Designing an antibody Fv against Veg protein

The target is Veg protein from the Terrabacteria group: MIEKIKNNLKEHLGEEVKIVFNSGRNRVEEYNAIITQMYNFVFVVKLIDGVNETKSFTYSDILTQTVEIQYQQK

The starting Fv, with VH and VL each numbered sequentially, is: VH: EVQLVESGGGVVQPGGSLRLSCAASGFTLNNYFMHWVRQAPGKGLEWVSVIFGGSDSAYYADSVKGRFSISRDDSKNSLYLQMNSLRTEDTALYYCAKDLHDPSIDDGEAYTALDVWGQGTTVTVSS VL: QSVLTQPPSASGTPGQRVTISCSGSSSNIGSYYVNWYQQLPGTAPKLLIYSNNKRPSGVPDRFSGSKSGTSASLAISGLQSEDEADYYCAAEDDDIPYVFGGGTKLTVL

Folding the sequences together gives this model.
């Protein structure tokens, strides 16, 4: 489960993705970002519209659907 | 000029609580992964917790999970460790430490290396 | 028992070369970079080696690191009395975000 998530993210390193973050209490945030780094428990994205702004998410956040990654078609 | 200073240690009874603080200067704390590492008297280093830069996501050692909470306050450029339900085995010198890599400007290599440490703050849990 | 195993002690005389071993598994040293920390008596740890074999600015070139399979080694050549310290290896792990070895106390005779 986590390994499949890691492999999928690894295939899209450096690519533009859309990130949907479900922060709870019916709050949903969306980001256009590039996946730049992967650590053992966390990955890092760089926001396209932010000046040097980055965010980190855990692989567990994807597993629990707190975070959804929408890959670009192709 | 890059500096970390811990505070908030003290003597507390088992089951008590303490909040440790770590004030950062010379860098923007929120840009980096920040860690707590502890060292019991006469013992080795034990990793305790990490909070990731640009995120509220955190991980904990199994020995403290559910009892400790790591956080930061960007307006004060400070890191915190809230310690609840303290046990005698939590007695240690607690260090905060900065990860070497700045994810906002560094390229691809993404491995933890703790390049700046504070002096530590002592926590004693005794009845 | 520590996830990363180090000898509890090592010793040498000034000018000697000493090595400190760090033994792990495929879930840590076999998959991730190894770091070394030096802790002088009464002080905070200091990053000595990162990414297996790289030295931060200010660390003398007589300190070197290497990694083979699931083991790593710190070598100190031209041993000096100020090298008397505790040395810790560390790495990321598949199950724990970061782990330290048990530490090696180096005595300079």
């Amino acid at each position: 489960m986590i390994e499949k998530i890691k492999n999928n993210l690894k295939e899209h390193l450096g690519e533009e993705v859309k990130i949907v973050f479900n922060s709870g209490r019916n709050r949903v945030e969306e980001y256009n970002a590039i996946i730049t780094q992967m650590y053992n428990f966390v990955f890092v994205v760089k926001l396209i519209d932010g000046v040097n702004e980055t965010k980190s998410f855990t692989y567990s956040d994807i597993l629990t659907q707190t975070v959804e990654i929408q890959y670009q078609q192709k | 000029e890059v500096q970390l200073v811990e505070s908030g240690g003290g003597v507390v009874q088992p089951g008590g609580s303490l909040r440790l603080s770590c004030a950062a200067s010379g860098f923007t704390l929120n840009n980096y992964f920040m860690h707590w590492v502890r060292q019991a008297p006469g013992k080795g280093l034990e990793w305790v917790s990490v909070i990731f830069g640009g995120s509220d996501s955190a991980y904990y050692a199994d020995s403290v999970k559910g009892r400790f909470s790591i956080s930061r306050d960007d307006s004060k450029n400070s890191l915190y460790l809230q310690m609840n339900s303290l046990r005698t085995e939590d007695t240690a010198l607690y260090y905060c430490a900065k990860d070497l890599h700045d994810p906002s400007i560094d390229d691809g290599e993404a491995y933890t290396a703790l390049d700046v440490w504070g002096q530590g703050t002592t926590v004693t849990v005794s009845s | 028992q520590s996830v990363l195993t180090q000898p509890p002690s090592a010793s040498g005389t000034p000018g000697q070369r000493v090595t400190i071993s760090c033994s792990g598994s495929s879930s840590n040293i076999g998959s991730y970079y190894v770091n070394w920390y030096q802790q002088l008596p009464g002080t905070a740890p200091k990053l000595l080696i990162y990414s297996n074999n790289k030295r931060p600015s200010g660390v003398p070139d007589r300190f070197s690191g290497s990694k083979s399979g699931t083991s790593a080694s710190l070598a100190i050549s031209g041993l000096q009395s100020e090298d008397e310290a505790d040395y810790y290896c560390a790495a990321e792990d598949d199950d724990i975000p970061y782990v330290f070895g048990g530490g090696t106390k180096l005595t300079v005779l």

All structures and binding outcomes here are predictions, with no experimental measurements behind them.

Do VH Phe52Thr and Gly53Ala make the Fv a weaker binder? No, a stronger one is predicted, and this variant becomes the parent for further substitutions. In CDR-H2, Phe52 lies against the target's Val42 and Thr58. The smaller threonine gives up Thr58, keeps Val42 and adds a hydrogen bond to target Ser56, which position 53 still bonds through its backbone. In CDR-H3, Asp99 and Pro103 also gain hydrogen bonds to the target. Neither substitution can be credited alone.

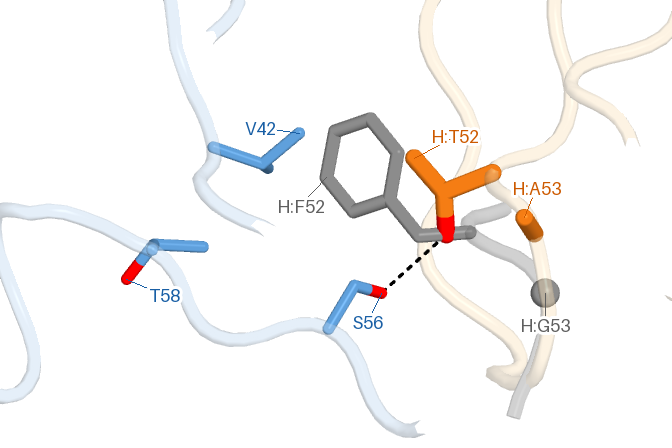
VH Phe52Thr and Gly53Ala, with old side chains gray, new ones orange, and target Val42, Ser56 and Thr58 blue. Only one of the repeated predictions is pictured each time, with dashes for its possible hydrogen bonds; the text goes by what most predictions agree on, which may be fewer bonds.

VL Tyr32Arg: keep or toss? Toss; predicted binding worsens sharply. This CDR-L1 tyrosine rests against the target's Asn40 and hydrogen bonds to its Lys6. With arginine, the complex cannot be modelled reliably, so any explanation is tentative, but a positive charge near that lysine may be unwelcome.

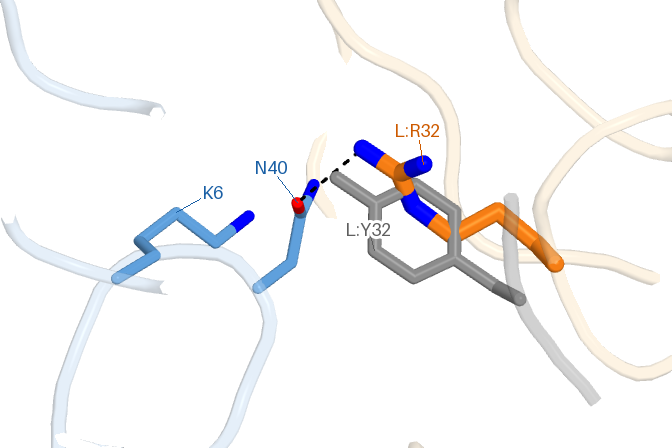
VL Tyr32Arg with target Lys6 and Asn40.

Does the VH Thr52Tyr variant hold the target more tightly? Seemingly yes, by prediction, and it becomes the parent. Tyrosine keeps the contact with target Val42 but loses threonine's hydrogen bond to Ser56. Its neighbor Ala53 now pairs backbone to backbone with that serine, and the VH Ile105 backbone bonds to target Gln37, although VL Tyr32 lets go of Lys6. A ring covering the valine, together with the backbone pairing, probably outweighs the losses.

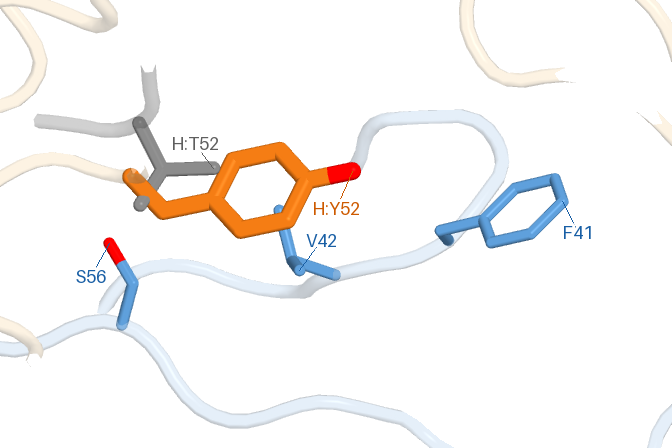
VH Thr52Tyr with target Phe41, Val42 and Ser56.

Does VL Ile96Arg weaken binding? No, predicted binding is about the same, and the parent stands. This CDR-L3 position hydrogen bonds to target Asn40 through its backbone before and after, which likely explains why such a different side chain is tolerated.

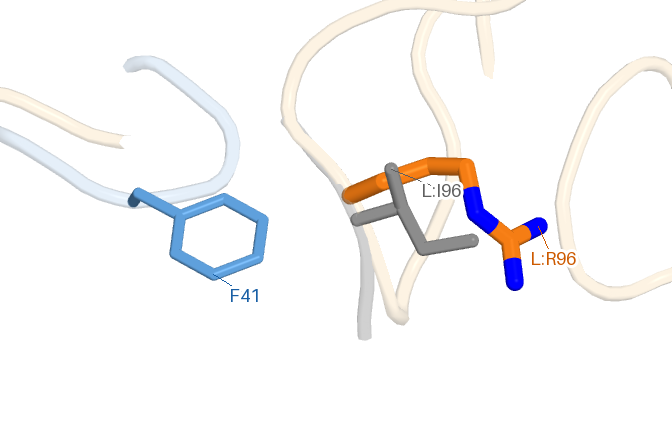
VL Ile96Arg with target Phe41.

VH Gly108Tyr with VL Tyr32Leu: keep or toss? Toss; computed binding worsens. In CDR-H3, Gly108 pairs with the backbone of target Thr36, whereas tyrosine leans on the target's Lys10 and Leu13. VH Asp106 and Asp107 lose their contacts with target Thr36 and Gln37. VL Leu32 still meets target Asn40, but VL Glu92 no longer nestles against it. Either a displaced loop or the loss of the VL ring could be responsible.

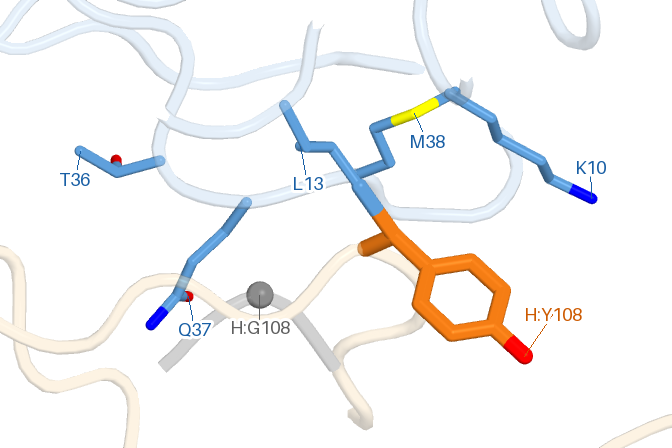
VH Gly108Tyr with target Lys10, Leu13, Thr36, Gln37 and Met38.

Does the variant with VH Asp106Ser and Ala110Ile hold on more tightly? Seemingly not; its modelled grip stays similar, and neither is adopted. Serine meets target Thr36 as aspartate does. Isoleucine keeps alanine's contacts with target Gln37 and Tyr39 and adds a backbone pairing with Met38. These CDR-H3 sites appear to accept a lost charge and extra bulk without rewarding them.

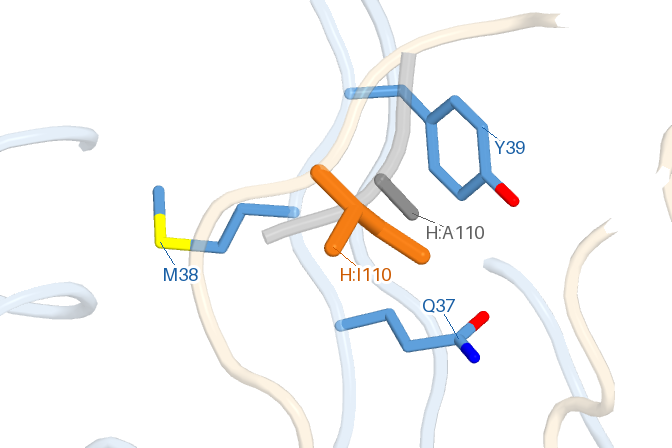
VH Ala110Ile with target Gln37, Met38 and Tyr39.

Do VH Tyr52Arg and Ser57Asn make a weaker binder? Yes, far weaker in the prediction, so both are dropped. In the parent, Tyr52 covers target Val42, while Ser57 only grazes target Thr58 and Asp61. The variant yields no trustworthy binding arrangement. A charge against the hydrophobic valine is the likelier culprit, but the asparagine cannot be cleared.

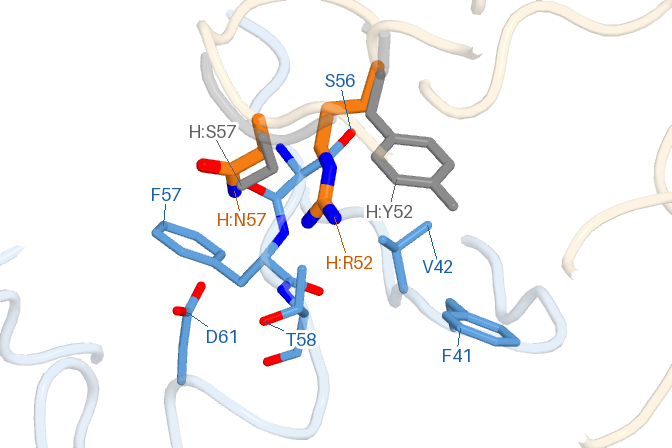
VH Tyr52Arg and Ser57Asn laid onto the parent's pose, with target Phe41, Val42, Ser56, Thr58 and Asp61.

VL Asp93Leu: keep or toss? Toss; predicted binding falls steeply. The backbone of this CDR-L3 residue still hydrogen bonds to target Asn40, but VL Glu92 stops nestling against that asparagine and VL Ile96 loses its bond to it. VH Asp107 also releases target Gln37. The aspartate may help shape the loop, a polar role that leucine cannot fill.

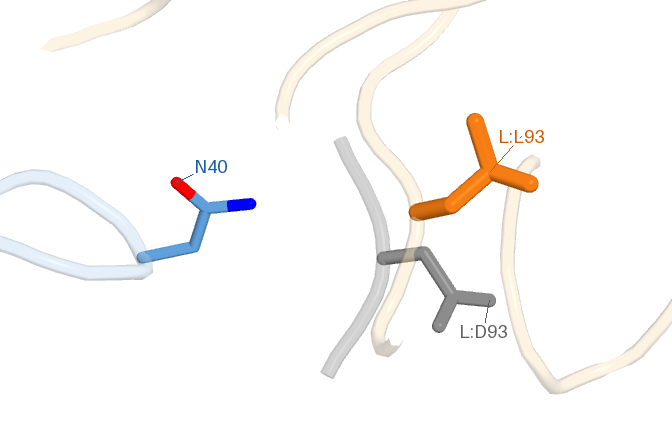
VL Asp93Leu with target Asn40.

Does the VH Thr112Phe variant hold on more tightly? Seemingly not; its computed grip loosens, and threonine stays. In CDR-H3, Thr112 just brushes target Tyr39, while phenylalanine settles against it. The contacts do not explain the decline, but they show that touching more of the target need not help.

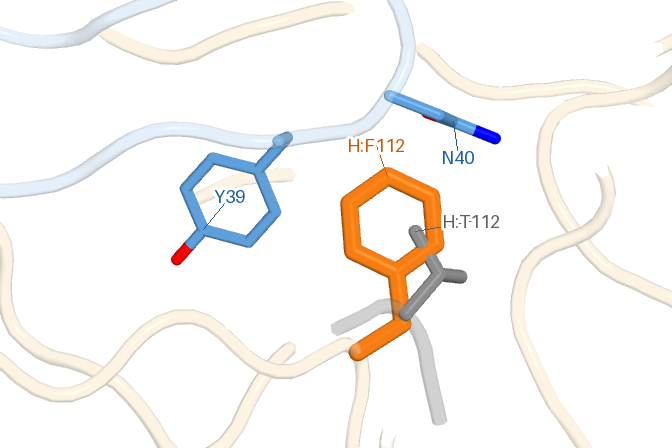
VH Thr112Phe with target Tyr39 and Asn40.

Does VH Gly108Ser weaken binding? No, predicted binding is essentially unchanged, and the parent stands. Serine loses glycine's backbone pairing with target Thr36 and merely skims Leu13. VH Asp106 and Asp107 again lose Thr36 and Gln37. These contacts therefore look dispensable, and their loss alone probably does not explain the earlier result with Tyr108 and VL Leu32.

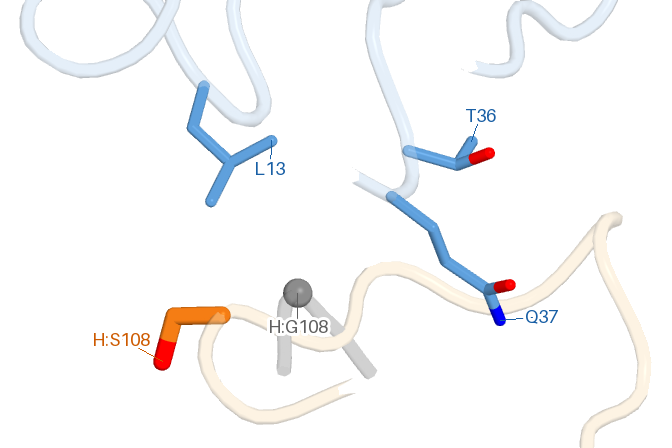
VH Gly108Ser with target Leu13, Thr36 and Gln37.

VH Gly54Ser with Asp106Ser: keep or toss? Either; modelled binding is hardly affected, and the parent is retained. In CDR-H2, position 54 stays in only faint contact with the target's Thr54 and Ser56, and VH Ser106 still meets target Thr36. VH Ala53 loses its backbone pairing with Ser56 while VL Tyr32 regains its bond to target Lys6, perhaps an even trade.

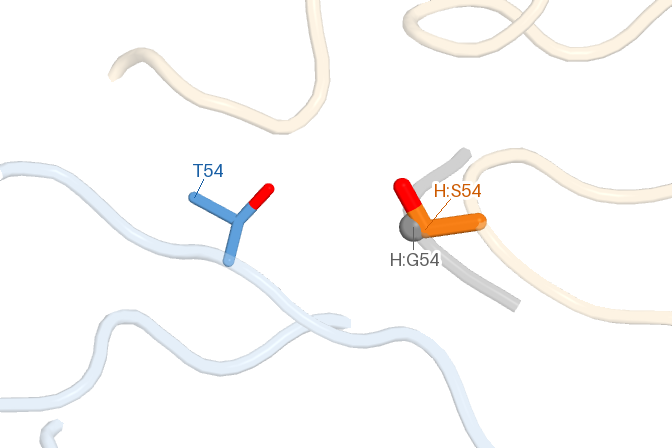
VH Gly54Ser with target Thr54.

Does the variant with VH Tyr111Thr and VL Glu92Asp hold on more tightly? Seemingly yes, by prediction, and it becomes the parent. Tyr111 in CDR-H3 only grazes target Met38 and Tyr39, and threonine grazes just Tyr39. In CDR-L3, the shorter aspartate still sits against target Asn40 but lacks glutamate's hydrogen bond to its backbone. VH residues 105 to 107 also lose contacts with target Thr36 and Gln37. The contacts do not account for the gain, and neither substitution is tested alone.

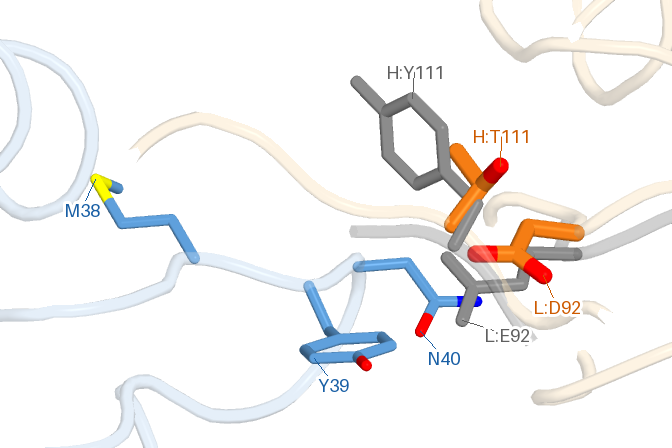
VL Glu92Asp and VH Tyr111Thr with target Met38, Tyr39 and Asn40.

Do VH Asp102Asn and VL Pro97Glu make a weaker binder? Yes, a much weaker one is predicted, and both are discarded. Asp102 in CDR-H3 scarcely reaches target Gln37, whereas Pro97 in CDR-L3 lies against target Phe41 and bonds to Asn40 through its backbone. The variant's placement is too uncertain to read. Exchanging a rigid, nonpolar ring for a flexible acid beside phenylalanine is the more plausible cause, though the two effects cannot be separated.

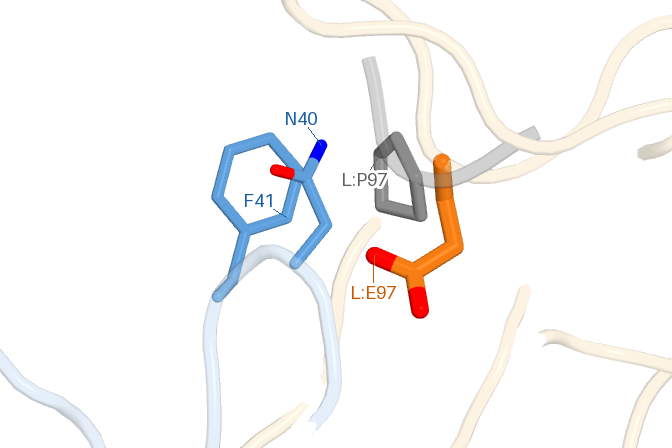
VL Pro97Glu with target Asn40 and Phe41.

VH Ala110Gly with VL Asp92Glu: keep or toss? Either; computed binding stays level, so the parent remains. Glycine keeps the backbone pairing with target Met38 but loses alanine's contact with Tyr39, and VH Asp99 loses its bond to that tyrosine. The longer VL Glu92 reaches both Tyr39 and Asn40, and VL Ile96 regains its bond to Asn40, which may compensate.

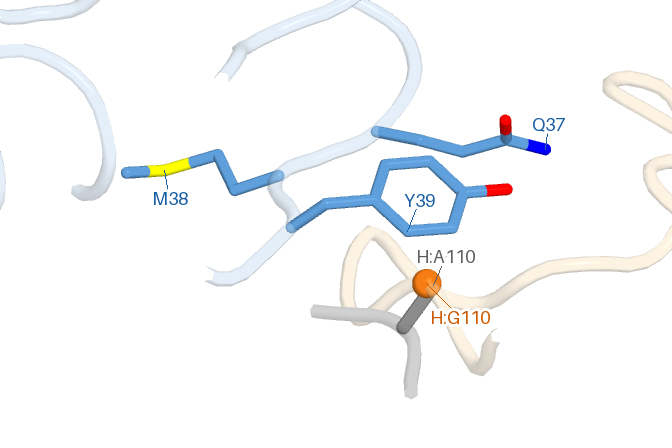
VH Ala110Gly with target Gln37, Met38 and Tyr39.

Does the VL Asp92Thr variant hold on more tightly? Seemingly not; its predicted grip loosens greatly, and aspartate stays. Threonine hardly reaches target Asn40, against which aspartate fits. Hydrogen bonds appear elsewhere, including one from VL Tyr32 to Asn40, but VH Asp99 loses target Tyr39, and VH Pro103 and Gly108 lose target Thr36. Since both aspartate and glutamate serve here, the position seems to favor an acid that can reach Asn40.

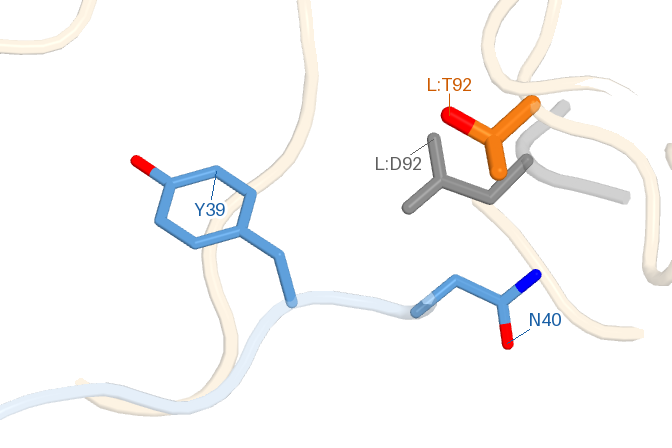
VL Asp92Thr with target Tyr39 and Asn40.

Does VH Gly54Thr weaken binding? Yes, in the prediction, and glycine is kept. Either residue only skims the target's Thr54, Lys55 and Ser56. With threonine, however, VH Ala53 loses its backbone pairing with Ser56, and VH Pro103 its bond to target Thr36. Serine also broke that pairing in a variant with no net cost, so threonine's branched side chain may strain the loop further.

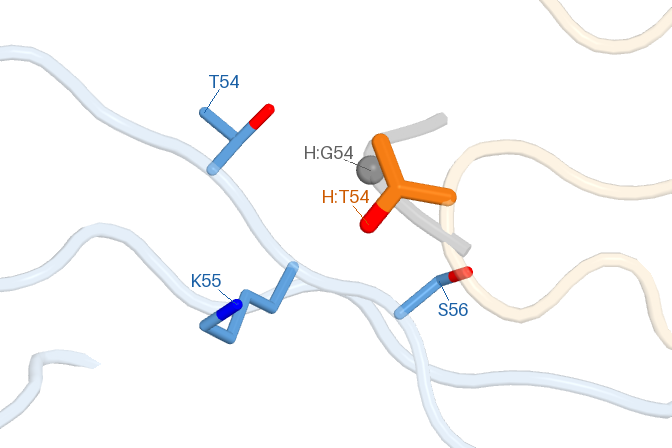
VH Gly54Thr with target Thr54, Lys55 and Ser56.

VH His101Asn: keep or toss? Keep; predicted binding improves, making this the parent. The CDR-H3 histidine rests against target Tyr39. Asparagine preserves that contact and adds a hydrogen bond to the same residue. Its compact amide can both donate and accept, and the added bond probably explains the gain.

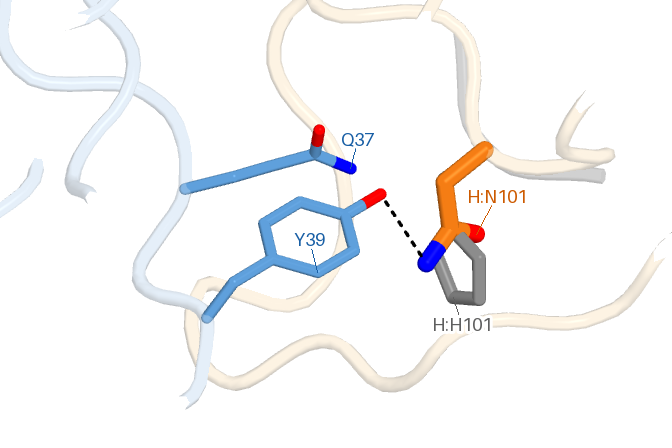
VH His101Asn with target Gln37 and Tyr39.

Does the variant with VH Phe33His and Thr111Tyr hold on more tightly? Seemingly not; its modelled grip stays similar, and the parent stands. Phe33 in CDR-H1 spans the target's Tyr39, Val42 and Val44, while the more polar histidine keeps only Tyr39. VH position 111 remains at the fringe of Tyr39. Either the lost valine contacts matter little or the restored tyrosine offsets them.

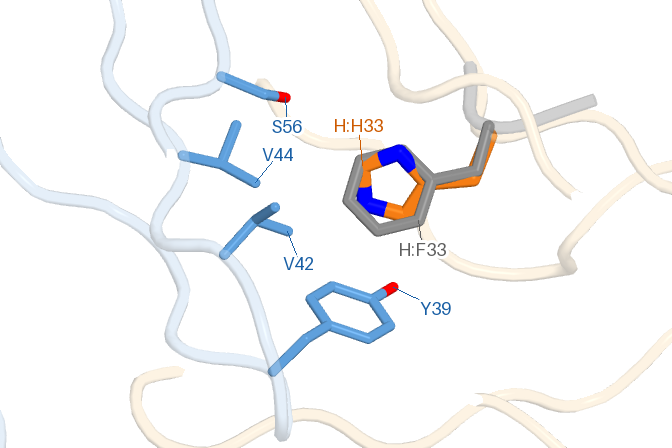
VH Phe33His with target Tyr39, Val42, Val44 and Ser56.

The best design overall is the His101Asn variant, predicted to bind far better than the start and with a confidently modelled interface. It carries VH Phe52Tyr, Gly53Ala, His101Asn and Tyr111Thr, plus VL Glu92Asp.

Its sequence is: VH: EVQLVESGGGVVQPGGSLRLSCAASGFTLNNYFMHWVRQAPGKGLEWVSVIYAGSDSAYYADSVKGRFSISRDDSKNSLYLQMNSLRTEDTALYYCAKDLNDPSIDDGEATTALDVWGQGTTVTVSS VL: QSVLTQPPSASGTPGQRVTISCSGSSSNIGSYYVNWYQQLPGTAPKLLIYSNNKRPSGVPDRFSGSKSGTSASLAISGLQSEDEADYYCAADDDDIPYVFGGGTKLTVL

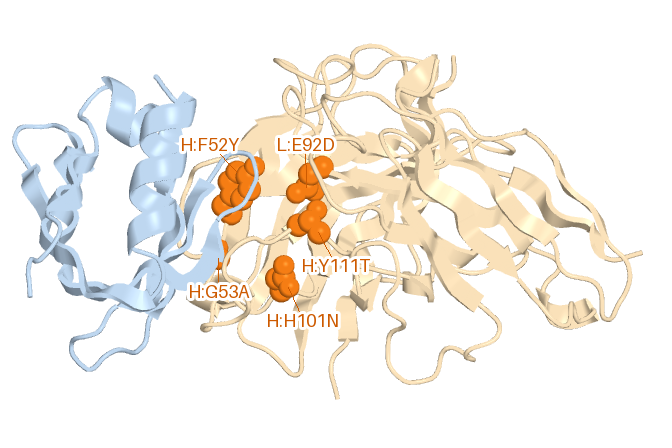
The final complex, with the target pale blue, the binder pale orange and side chains that differ from the start as orange spheres.

The predictions favor a binder centered on the target's Tyr39, Asn40 and Phe41 loop and the adjoining strands. Around Tyr39, they favor compact hydrogen-bonding partners, VH Asp99 and Asn101, with an aromatic ring at VH 33. Around Asn40 and Phe41, the preferred set is VL Tyr32, an acid at VL 92, and VL Asp93 and Pro97, with VH Tyr59 also against Phe41. Target Val42 is best served by tyrosine at VH 52. Backbone hydrogen bonds hold the edges, from VH Ala53 to target Ser56 and from CDR-H3 to target Thr36, Gln37 and Met38, while VH Glu109 forms a salt bridge with target Lys10.

VL 96 and VH 106 and 110 appear tolerant, as does VH 108 of a small residue. The predictions argue against arginine at VL 32, replacing the acids at VL 92 and 93 with threonine and leucine, threonine at VH 54 and phenylalanine at VH 112. Less certainly, because each came with a second substitution, they discourage a charge at VH 52 or VL 97 and a large ring at VH 108.